Student: The target is a Streptomyces ADP-ribosyltransferase: PLVSSRGKRSGAVSVYKRPDVERITPDPVWRTTCGTLYRSDSRGPAVVFEQGFLPKDVIDGQYDIESYVLVNQPSPYVSTTYDHDLYKTWYKSGYNYYIDAPGGVDVNKTIGDRHKWADQVEVAFPGGIRTEFVIGVCPVDKKTRTEKMSECVGNPHYEPWH
The starting minibinder is: SLRRARRILRVLRRDMRRYREQRNDRSVLIKMVIYYGMFRRLVKDGGDDDSEELEEIERAIERFFERNPPDFFREFLRRFRRR

The predicted pose of the binder on its target:
Amino acid sequence: PLVSSRGKRSGAVSVYKRPDVERITPDPVWRTTCGTLYRSDSRGPAVVFEQGFLPKDVIDGQYDIESYVLVNQPSPYVSTTYDHDLYKTWYKSGYNYYIDAPGGVDVNKTIGDRHKWADQVEVAFPGGIRTEFVIGVCPVDKKTRTEKMSECVGNPHYEPWH
Amino acid sequence: SLRRARRILRVLRRDMRRYREQRNDRSVLIKMVIYYGMFRRLVKDGGDDDSEELEEIERAIERFFERNPPDFFREFLRRFRRR
């Protein structure tokens, strides 16, 4: 008999927490483009390639986009940027991740581009980012504030979808 | 698996074409290196007979850089020789 094998992926864990998208405020403008997004993070690929990026709190976290952007706090969102070079501002994190994921809330289109952090050109992912959407990572040299390009590593769980 | 390797190869070929059009976008070059590394690993781990295809891709990358690939790409390739 045909038994569905869709419920499990051996060796890969992609955790998506289901946010309550009706709680997102203000009314979100979803990203419709397909392109690479980036995230600076202190967690290395041993963690991220297994888990993806998990949100801190989809139940009690801050759903208001403007409030979340202004103050680092638990939220249903995992932040990314259109700007490959933003990692230079966050160089102490140690890693610059490359992401090929659909959707996300375009922050500047949602709350306007006159807020304090508009230059981050942020895309916020409610529920986080599953590992199959993470292309890979480049370690960042803290002294030079640049990617160690010869040490970039691809995510074995990445599944190109476009 | 071979299906996944073929998807990675398609993305790599697409990015090589886009890089020619976009010119000097380092993020595209880094993605090409990542995709190549993933493809090579999938082919080698599969116990494959596709070494000719891997060599073809390597030659295409060398031709893309006019036989003068950047130092970071050469250093990246050396990491695979440690096997």
């Amino acid at each position: 008999p045909l038994v569905s094998s869709r419920g499990k992926r051996s060796g890969a864990v992609s955790v998506y927490k289901r946010p309550d998208v009706e709680r997102i405020t203000p009314d979100p403008v979803w990203r419709t483009t397909c392109g690479t997004l980036y995230r600076s993070d202190s967690r290395g690929p041993a963690v991220v390639f297994e888990q993806g990026f998990l949100p801190k709190d989809v139940i009690d976290g801050q759903y208001d986009i403007e409030s979340y952007v202004l103050v680092n706090q638990p939220s249903p969102y995992v932040s990314t940027t259109y700007d490959h070079d933003l990692y230079k501002t966050w160089y102490k994190s140690g890693y610059n991740y490359y992401i090929d994921a659909p959707g996300g809330v375009d922050v500047n289109k949602t709350i306007g581009d006159r807020h304090k952090w508009a230059d981050q050109v942020e895309v916020a992912f409610p529920g986080g980012i599953r590992t199959e959407f993470v292309i890979g990572v480049c370690p960042v040299d803290k002294k030079t504030r640049t990617e160690k390009m010869s040490e970039c590593v691809g995510n074995p769980h990445y599944e190109p979808w476009h | 698996s071979l299906r996944r390797a073929r998807r990675i190869l398609r993305v790599l070929r697409r990015d090589m074409r886009r890089y020619r059009e976009q010119r000097n976008d380092r993020s595209v070059l880094i993605k090409m290196v990542i995709y190549y590394g993933m493809f090579r690993r999938l082919v080698k781990d599969g116990g494959d007979d596709d070494s000719e295809e891997l060599e073809e891709i390597e030659r295409a990358i060398e031709r893309f850089f006019e036989r003068n690939p950047p130092d970071f790409f050469r250093e990246f390739l050396r990491r695979f020789r440690r096997r």

Tutor: All structures and binding effects here are model predictions, not experimental findings.

Student: The first step makes R4V and R26Q in the binder. Arg4, in helix 1, hydrogen-bonds to the backbone of target Pro156, and Arg26, in helix 2, rests against target Met149. How does this change affinity?

Tutor: It probably lowers it sharply, and no reliable binding pose emerges. Valine's side chain cannot hydrogen-bond, and glutamine offers Met149 a shorter chain. Either could matter, and the starting design stays the running best.

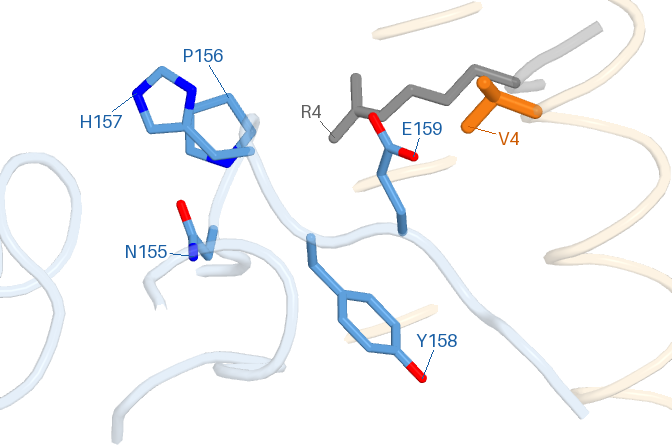
R4V near target Pro156 and Glu159, with the old side chain gray, the new one orange and target residues blue. Dashes in these pictures mark polar contacts in a single prediction; the text goes by what most predictions agree on, which may be fewer bonds.

Student: Next are S27L and R79H. Ser27, in helix 2, hydrogen-bonds to target Tyr38 and touches His84. Arg79, in helix 4, bonds to the target's Ser150 backbone and touches Glu151. What is the binding consequence?

Tutor: Decline, and a large one is predicted. The binder's placement becomes uncertain. Leucine lacks serine's hydroxyl and histidine lacks arginine's reach, so both hydrogen bonds may be at risk.

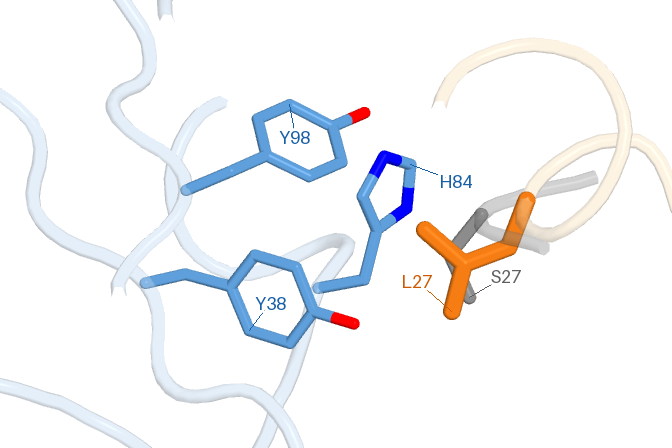
S27L beside target Tyr38, His84 and Tyr98.

Student: Now F72Q and R74Q. Phe72, in a binder loop, lies against target Met149, while Arg74, in helix 4, has no lasting target contact. Should I expect binding to stay intact or change?

Tutor: Expect a large change for the better. Gln72 still touches Met149 and adds a hydrogen bond to the target's Ser150 backbone, which phenylalanine's ring cannot offer. Gln74 stays out of contact, and binder Arg7 gains a salt bridge to target Glu159. The new hydrogen bond is a plausible cause, though the mutations are not separated. Both carry forward into the running best.

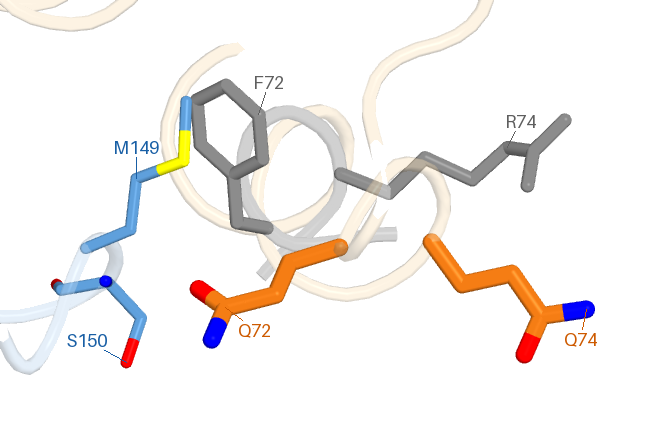
F72Q and R74Q, with target Met149 and Ser150.

Student: Take K31L and M38R, both in helix 2. Lys31 hydrogen-bonds to target Thr36 and leans on Tyr98, and Met38 covers target Gly154 and Tyr158. Is this a worse binder than the running best?

Tutor: Yes, it is predicted to bind much worse, with no convincing pose. Leucine gives up the hydrogen bond, and arginine brings charge to a spot that may favor nonpolar packing. Neither is kept.

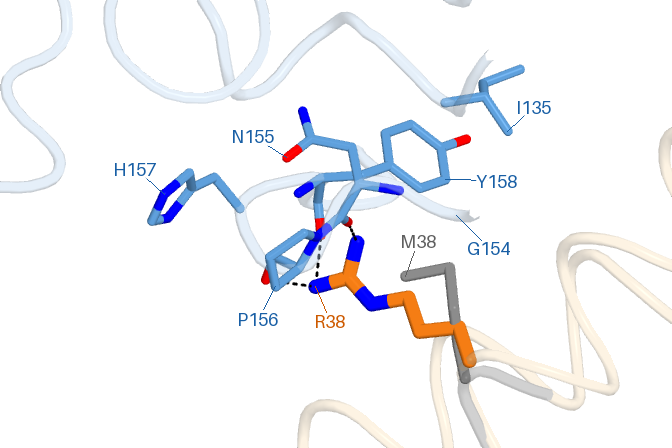
M38R near target Gly154 and Tyr158.

Student: What about E56A and R63E? Glu56 and Arg63 sit in helix 3, and neither steadily touches the target. Does this weaken or strengthen the association?

Tutor: It strengthens it in the prediction, and both join the running best. The new residues also stay off the target. Elsewhere, binder Arg14, Lys31 and Val33 gain packing on target His162, Ile135 and Met149, respectively, while binder Arg7, Ser27 and Ile34 lose packing on Pro160, Tyr38 and Val153. The contacts give no clear explanation, though helix stability or overall charge might contribute.

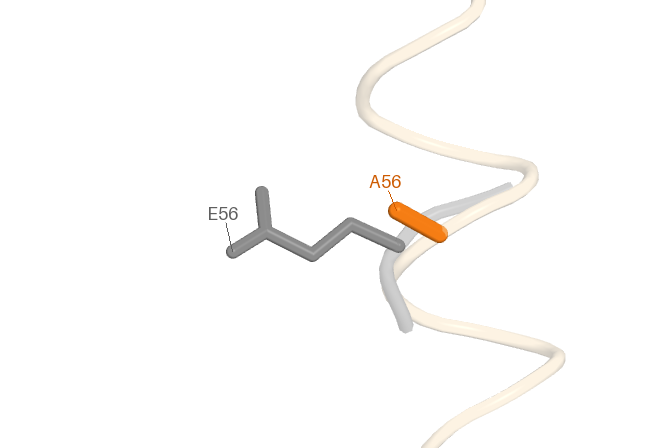
E56A, with no target residue near enough to draw.

Student: Then come I34L and F73L. Ile34, in helix 2, sits against target Tyr98 and Cys152, and Phe73, in helix 4, only grazes target Met149. What happens to affinity?

Tutor: It probably drops a long way, so the running best stands. Leu34 keeps Cys152 but trades Tyr98 for target Ile135, Gly136 and Val153, and Leu73 has no stable contact. Binder Arg7 gains a hold on target Pro160, while binder Ile8, Arg14 and Val33 lose some packing. Leucine branches farther from the backbone than isoleucine, which may alter how the helix sits.

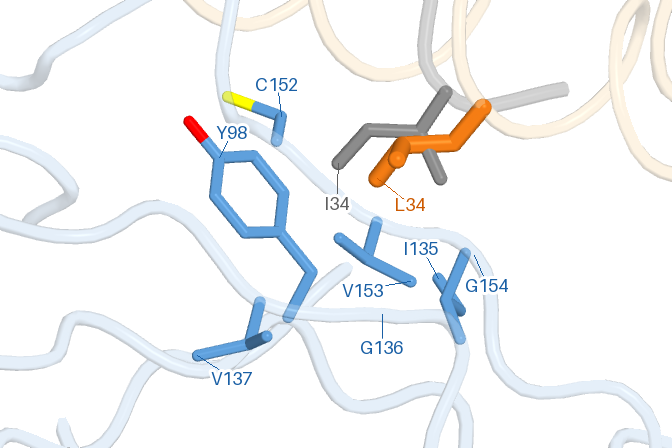
I34L among target Tyr98, Ile135, Cys152 and Val153.

Student: Consider K31L with E52P. Lys31 bonds to target Thr36 and now packs against Tyr98 and Ile135, while Glu52, in helix 3, has no regular target partner. A verdict on the effect on binding?

Tutor: Decline, predicted to be steep, so neither is kept. Leu31 retains the packing but loses the hydrogen bond, and Pro52 stays off the target. Binder Val11 and Arg14 let go of target Pro160 and His162, although Arg7 picks up Pro160 and Leu29 meets Met149. The missing bond may be responsible, but proline could also disturb helix 3.

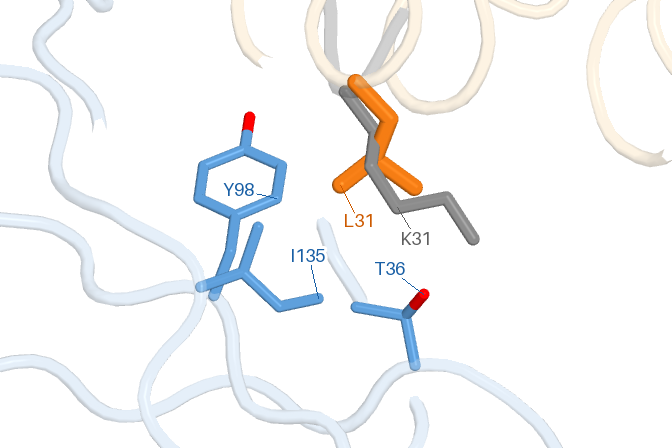
K31L beside target Thr36, Tyr98 and Ile135.

Student: Suppose R14E accompanies I34L. Arg14, in helix 1, lies against target His162 and hydrogen-bonds to its backbone, while Ile34 touches target Tyr98 and Cys152. Is binding left intact?

Tutor: Expect it to change greatly for the worse. Glu14 loses His162, and Leu34 again leaves Tyr98, touching Cys152 and Val153. Glutamate is shorter than arginine and cannot donate a hydrogen bond to a backbone carbonyl, which may explain part of the loss. The running best is unchanged.

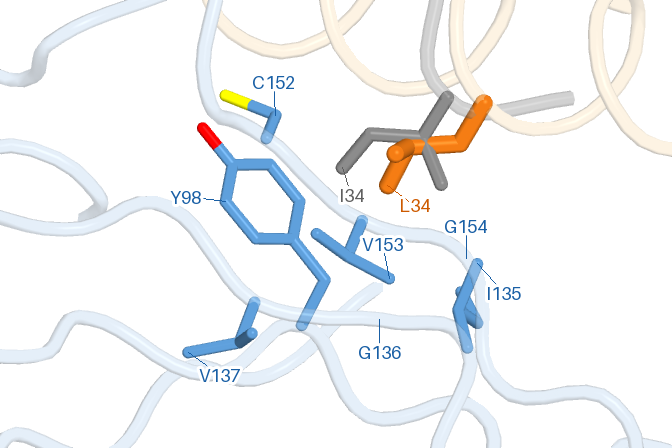
I34L near target Tyr98, Cys152 and Val153.

Student: Next, R4S and I30V. Arg4 now forms a salt bridge with target Glu159, and Ile30, in helix 2, nestles against target Tyr98 and Met149. Does this bind worse than the running best?

Tutor: Yes, far worse by prediction, and it is set aside without a trustworthy pose. Serine cannot make the salt bridge, and valine, a carbon smaller than isoleucine, may leave a gap. Their shares of the loss are unknown.

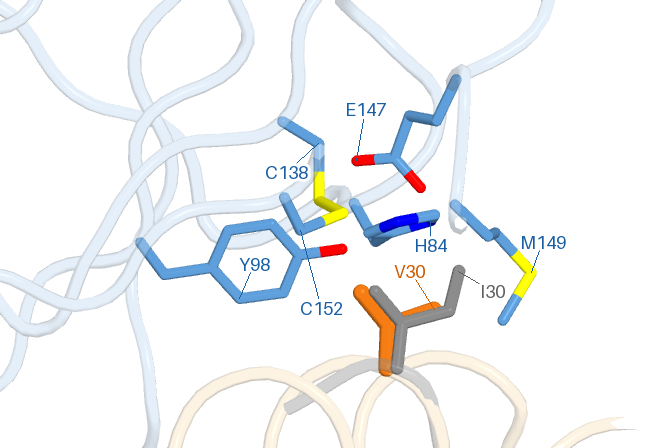
I30V near target Tyr98, Met149 and Cys152.

Student: And R14E with M38R? Arg14 holds target His162, and Met38 lies over target Gly154 and Tyr158. Is the association weaker or stronger?

Tutor: Much weaker in the model, with no dependable pose, so neither carries forward. The pair may remove a hydrogen bond at the target's chain end while forcing a charge against a nonpolar patch.

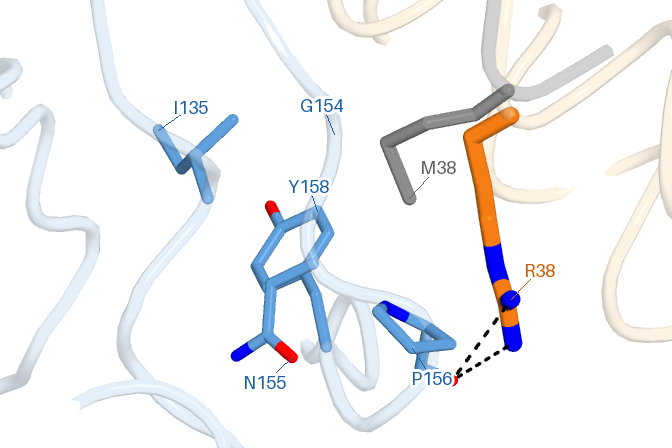
M38R beside target Ile135, Gly154 and Tyr158.

Student: Now K31T and F76Q. Lys31 reaches target Thr36, Tyr98 and Ile135, and Phe76, in helix 4, rests on target Ser150. How does affinity respond?

Tutor: It probably falls heavily. The pose is unresolved, and the running best holds. Threonine is polar but may be too short to replace lysine. Glutamine removes an aromatic ring that could support both the interface and the binder's own core.

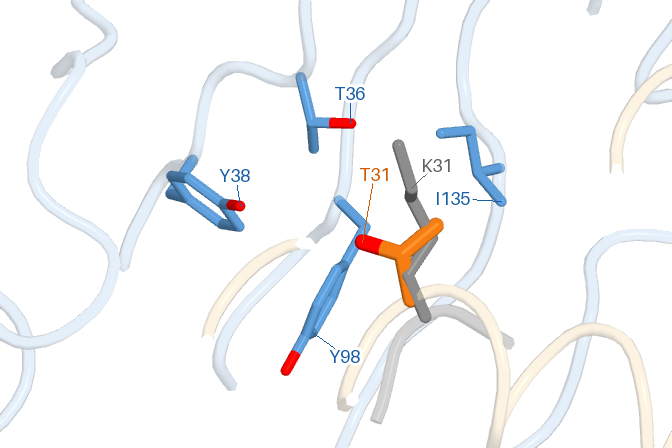
K31T near target Thr36, Tyr98 and Ile135.

Student: What of R4S with F76L, where Arg4 pairs with target Glu159 and Phe76 touches target Ser150? Sum up the binding effect.

Tutor: Decline, a large one in the prediction, with no credible pose. Both are dropped. Leucine keeps position 76 hydrophobic, but it may fill the space poorly, or losing Arg4's long, charged side chain may suffice.

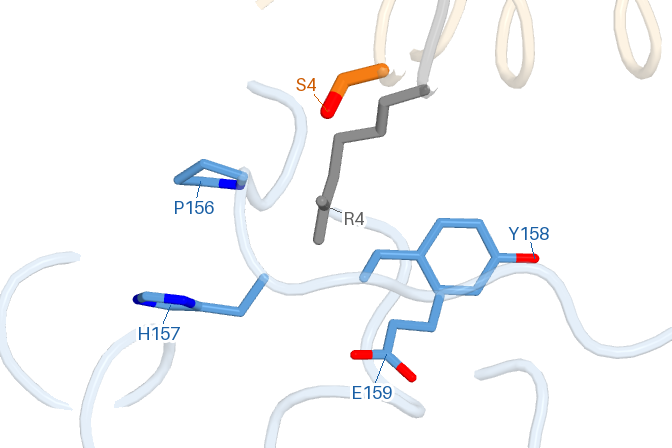
R4S near target Pro156 and Glu159.

Student: Try V33L and M38R in helix 2. Val33 touches target Met149, and Met38 meets target Gly154 and Tyr158. Should I expect binding to hold or change?

Tutor: Expect a marked change for the worse, with no clear placement, so the running best stays. Every variant carrying Arg38 has lost its pose, which suggests a poor fit there. That leaves the effect of the larger Leu33 uncertain.

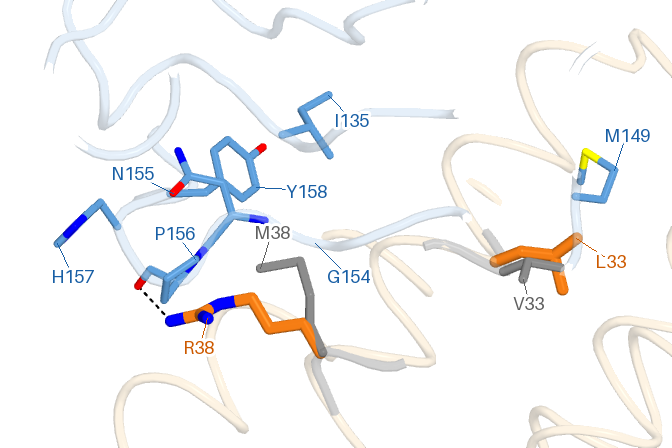
M38R and V33L, with target Met149, Gly154 and Tyr158.

Student: Now K31L and I34L together. Lys31 bonds to target Thr36 and touches Tyr98 and Ile135, while Ile34 contacts target Tyr98 and Cys152. Is this worse than the running best?

Tutor: Yes, its computed binding is much poorer, and it is not kept. Leu31 packs as before without the hydrogen bond. Leu34 retains Tyr98 this time and adds Ile135 and Val153, so losing Tyr98 cannot explain every Leu34 result. Binder Val11 and Arg14 again release target Pro160 and His162, perhaps because changes in helix 2 shift helix 1.

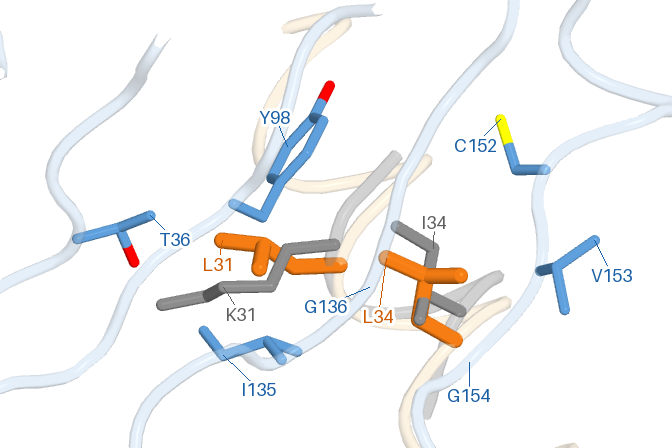
I34L and K31L among target Thr36, Tyr98, Ile135 and Cys152.

Student: Take R14S and K31H. Arg14 bonds to the backbone of target His162, and Lys31 to target Thr36. Does this weaken or strengthen the association?

Tutor: It is predicted to weaken it greatly, leaving the pose in doubt. Both replacements can hydrogen-bond, but they are shorter and largely uncharged, so polarity alone seems insufficient. Neither is kept.

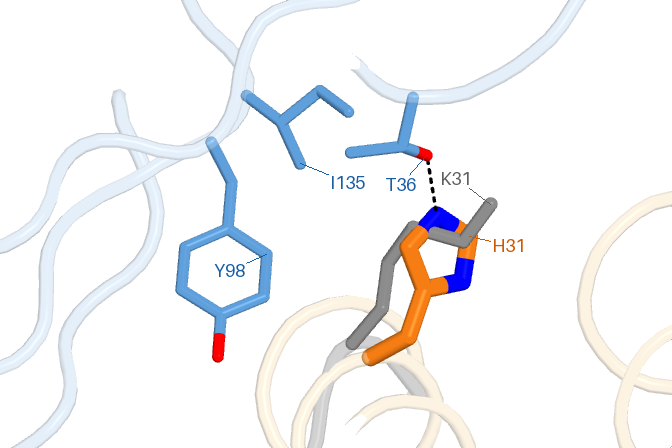
K31H beside target Thr36, Tyr98 and Ile135.

Student: Which design is best overall?

Tutor: The one carrying E56A, R63E, F72Q and R74Q. It has a confidently modelled interface and is predicted to bind far better than the start.

Its sequence is: SLRRARRILRVLRRDMRRYREQRNDRSVLIKMVIYYGMFRRLVKDGGDDDSEELEAIERAIEEFFERNPPDQFQEFLRRFRRR

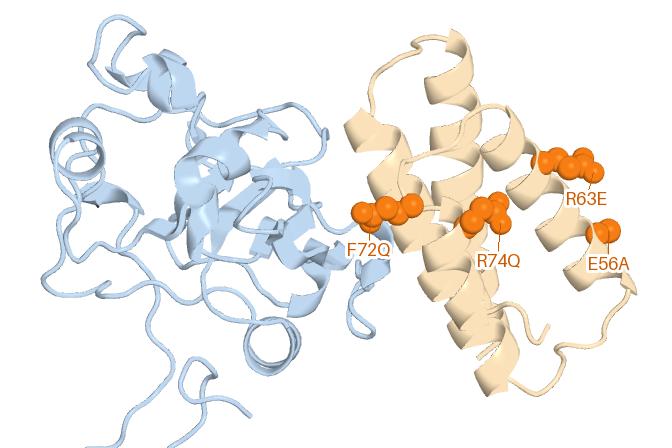
The final complex, with the target pale blue, the binder pale orange and side chains that differ from the start as orange spheres.

Student: What does this target want from a binder?

Tutor: The predictions favor a hydrophobic center on helix 2. Binder Ile30, Val33 and Ile34 cover target Tyr98, Met149 and Cys152, while binder Tyr35 and Met38 cover target Ile135, Gly154 and Tyr158. Alongside them, the binder's small Ser27 and long Lys31 hydrogen-bond to target Tyr38 and Thr36.

On helix 1, they favor long, positive side chains, with Arg4 and Arg7 at target Glu159 and Arg14 at His162. Nonpolar Ile8 and Val11 meet target Pro160. Farther along the binder, Gln72 and Arg79 hydrogen-bond to the target backbone at Met149, Ser150 and Cys152, and Phe76 rests on Ser150.

They argue against shortening Arg4, Arg14 or Lys31, putting leucine at 34, putting arginine at 38, or replacing Phe76. Since mutations always come in pairs, these are recurring patterns rather than isolated effects.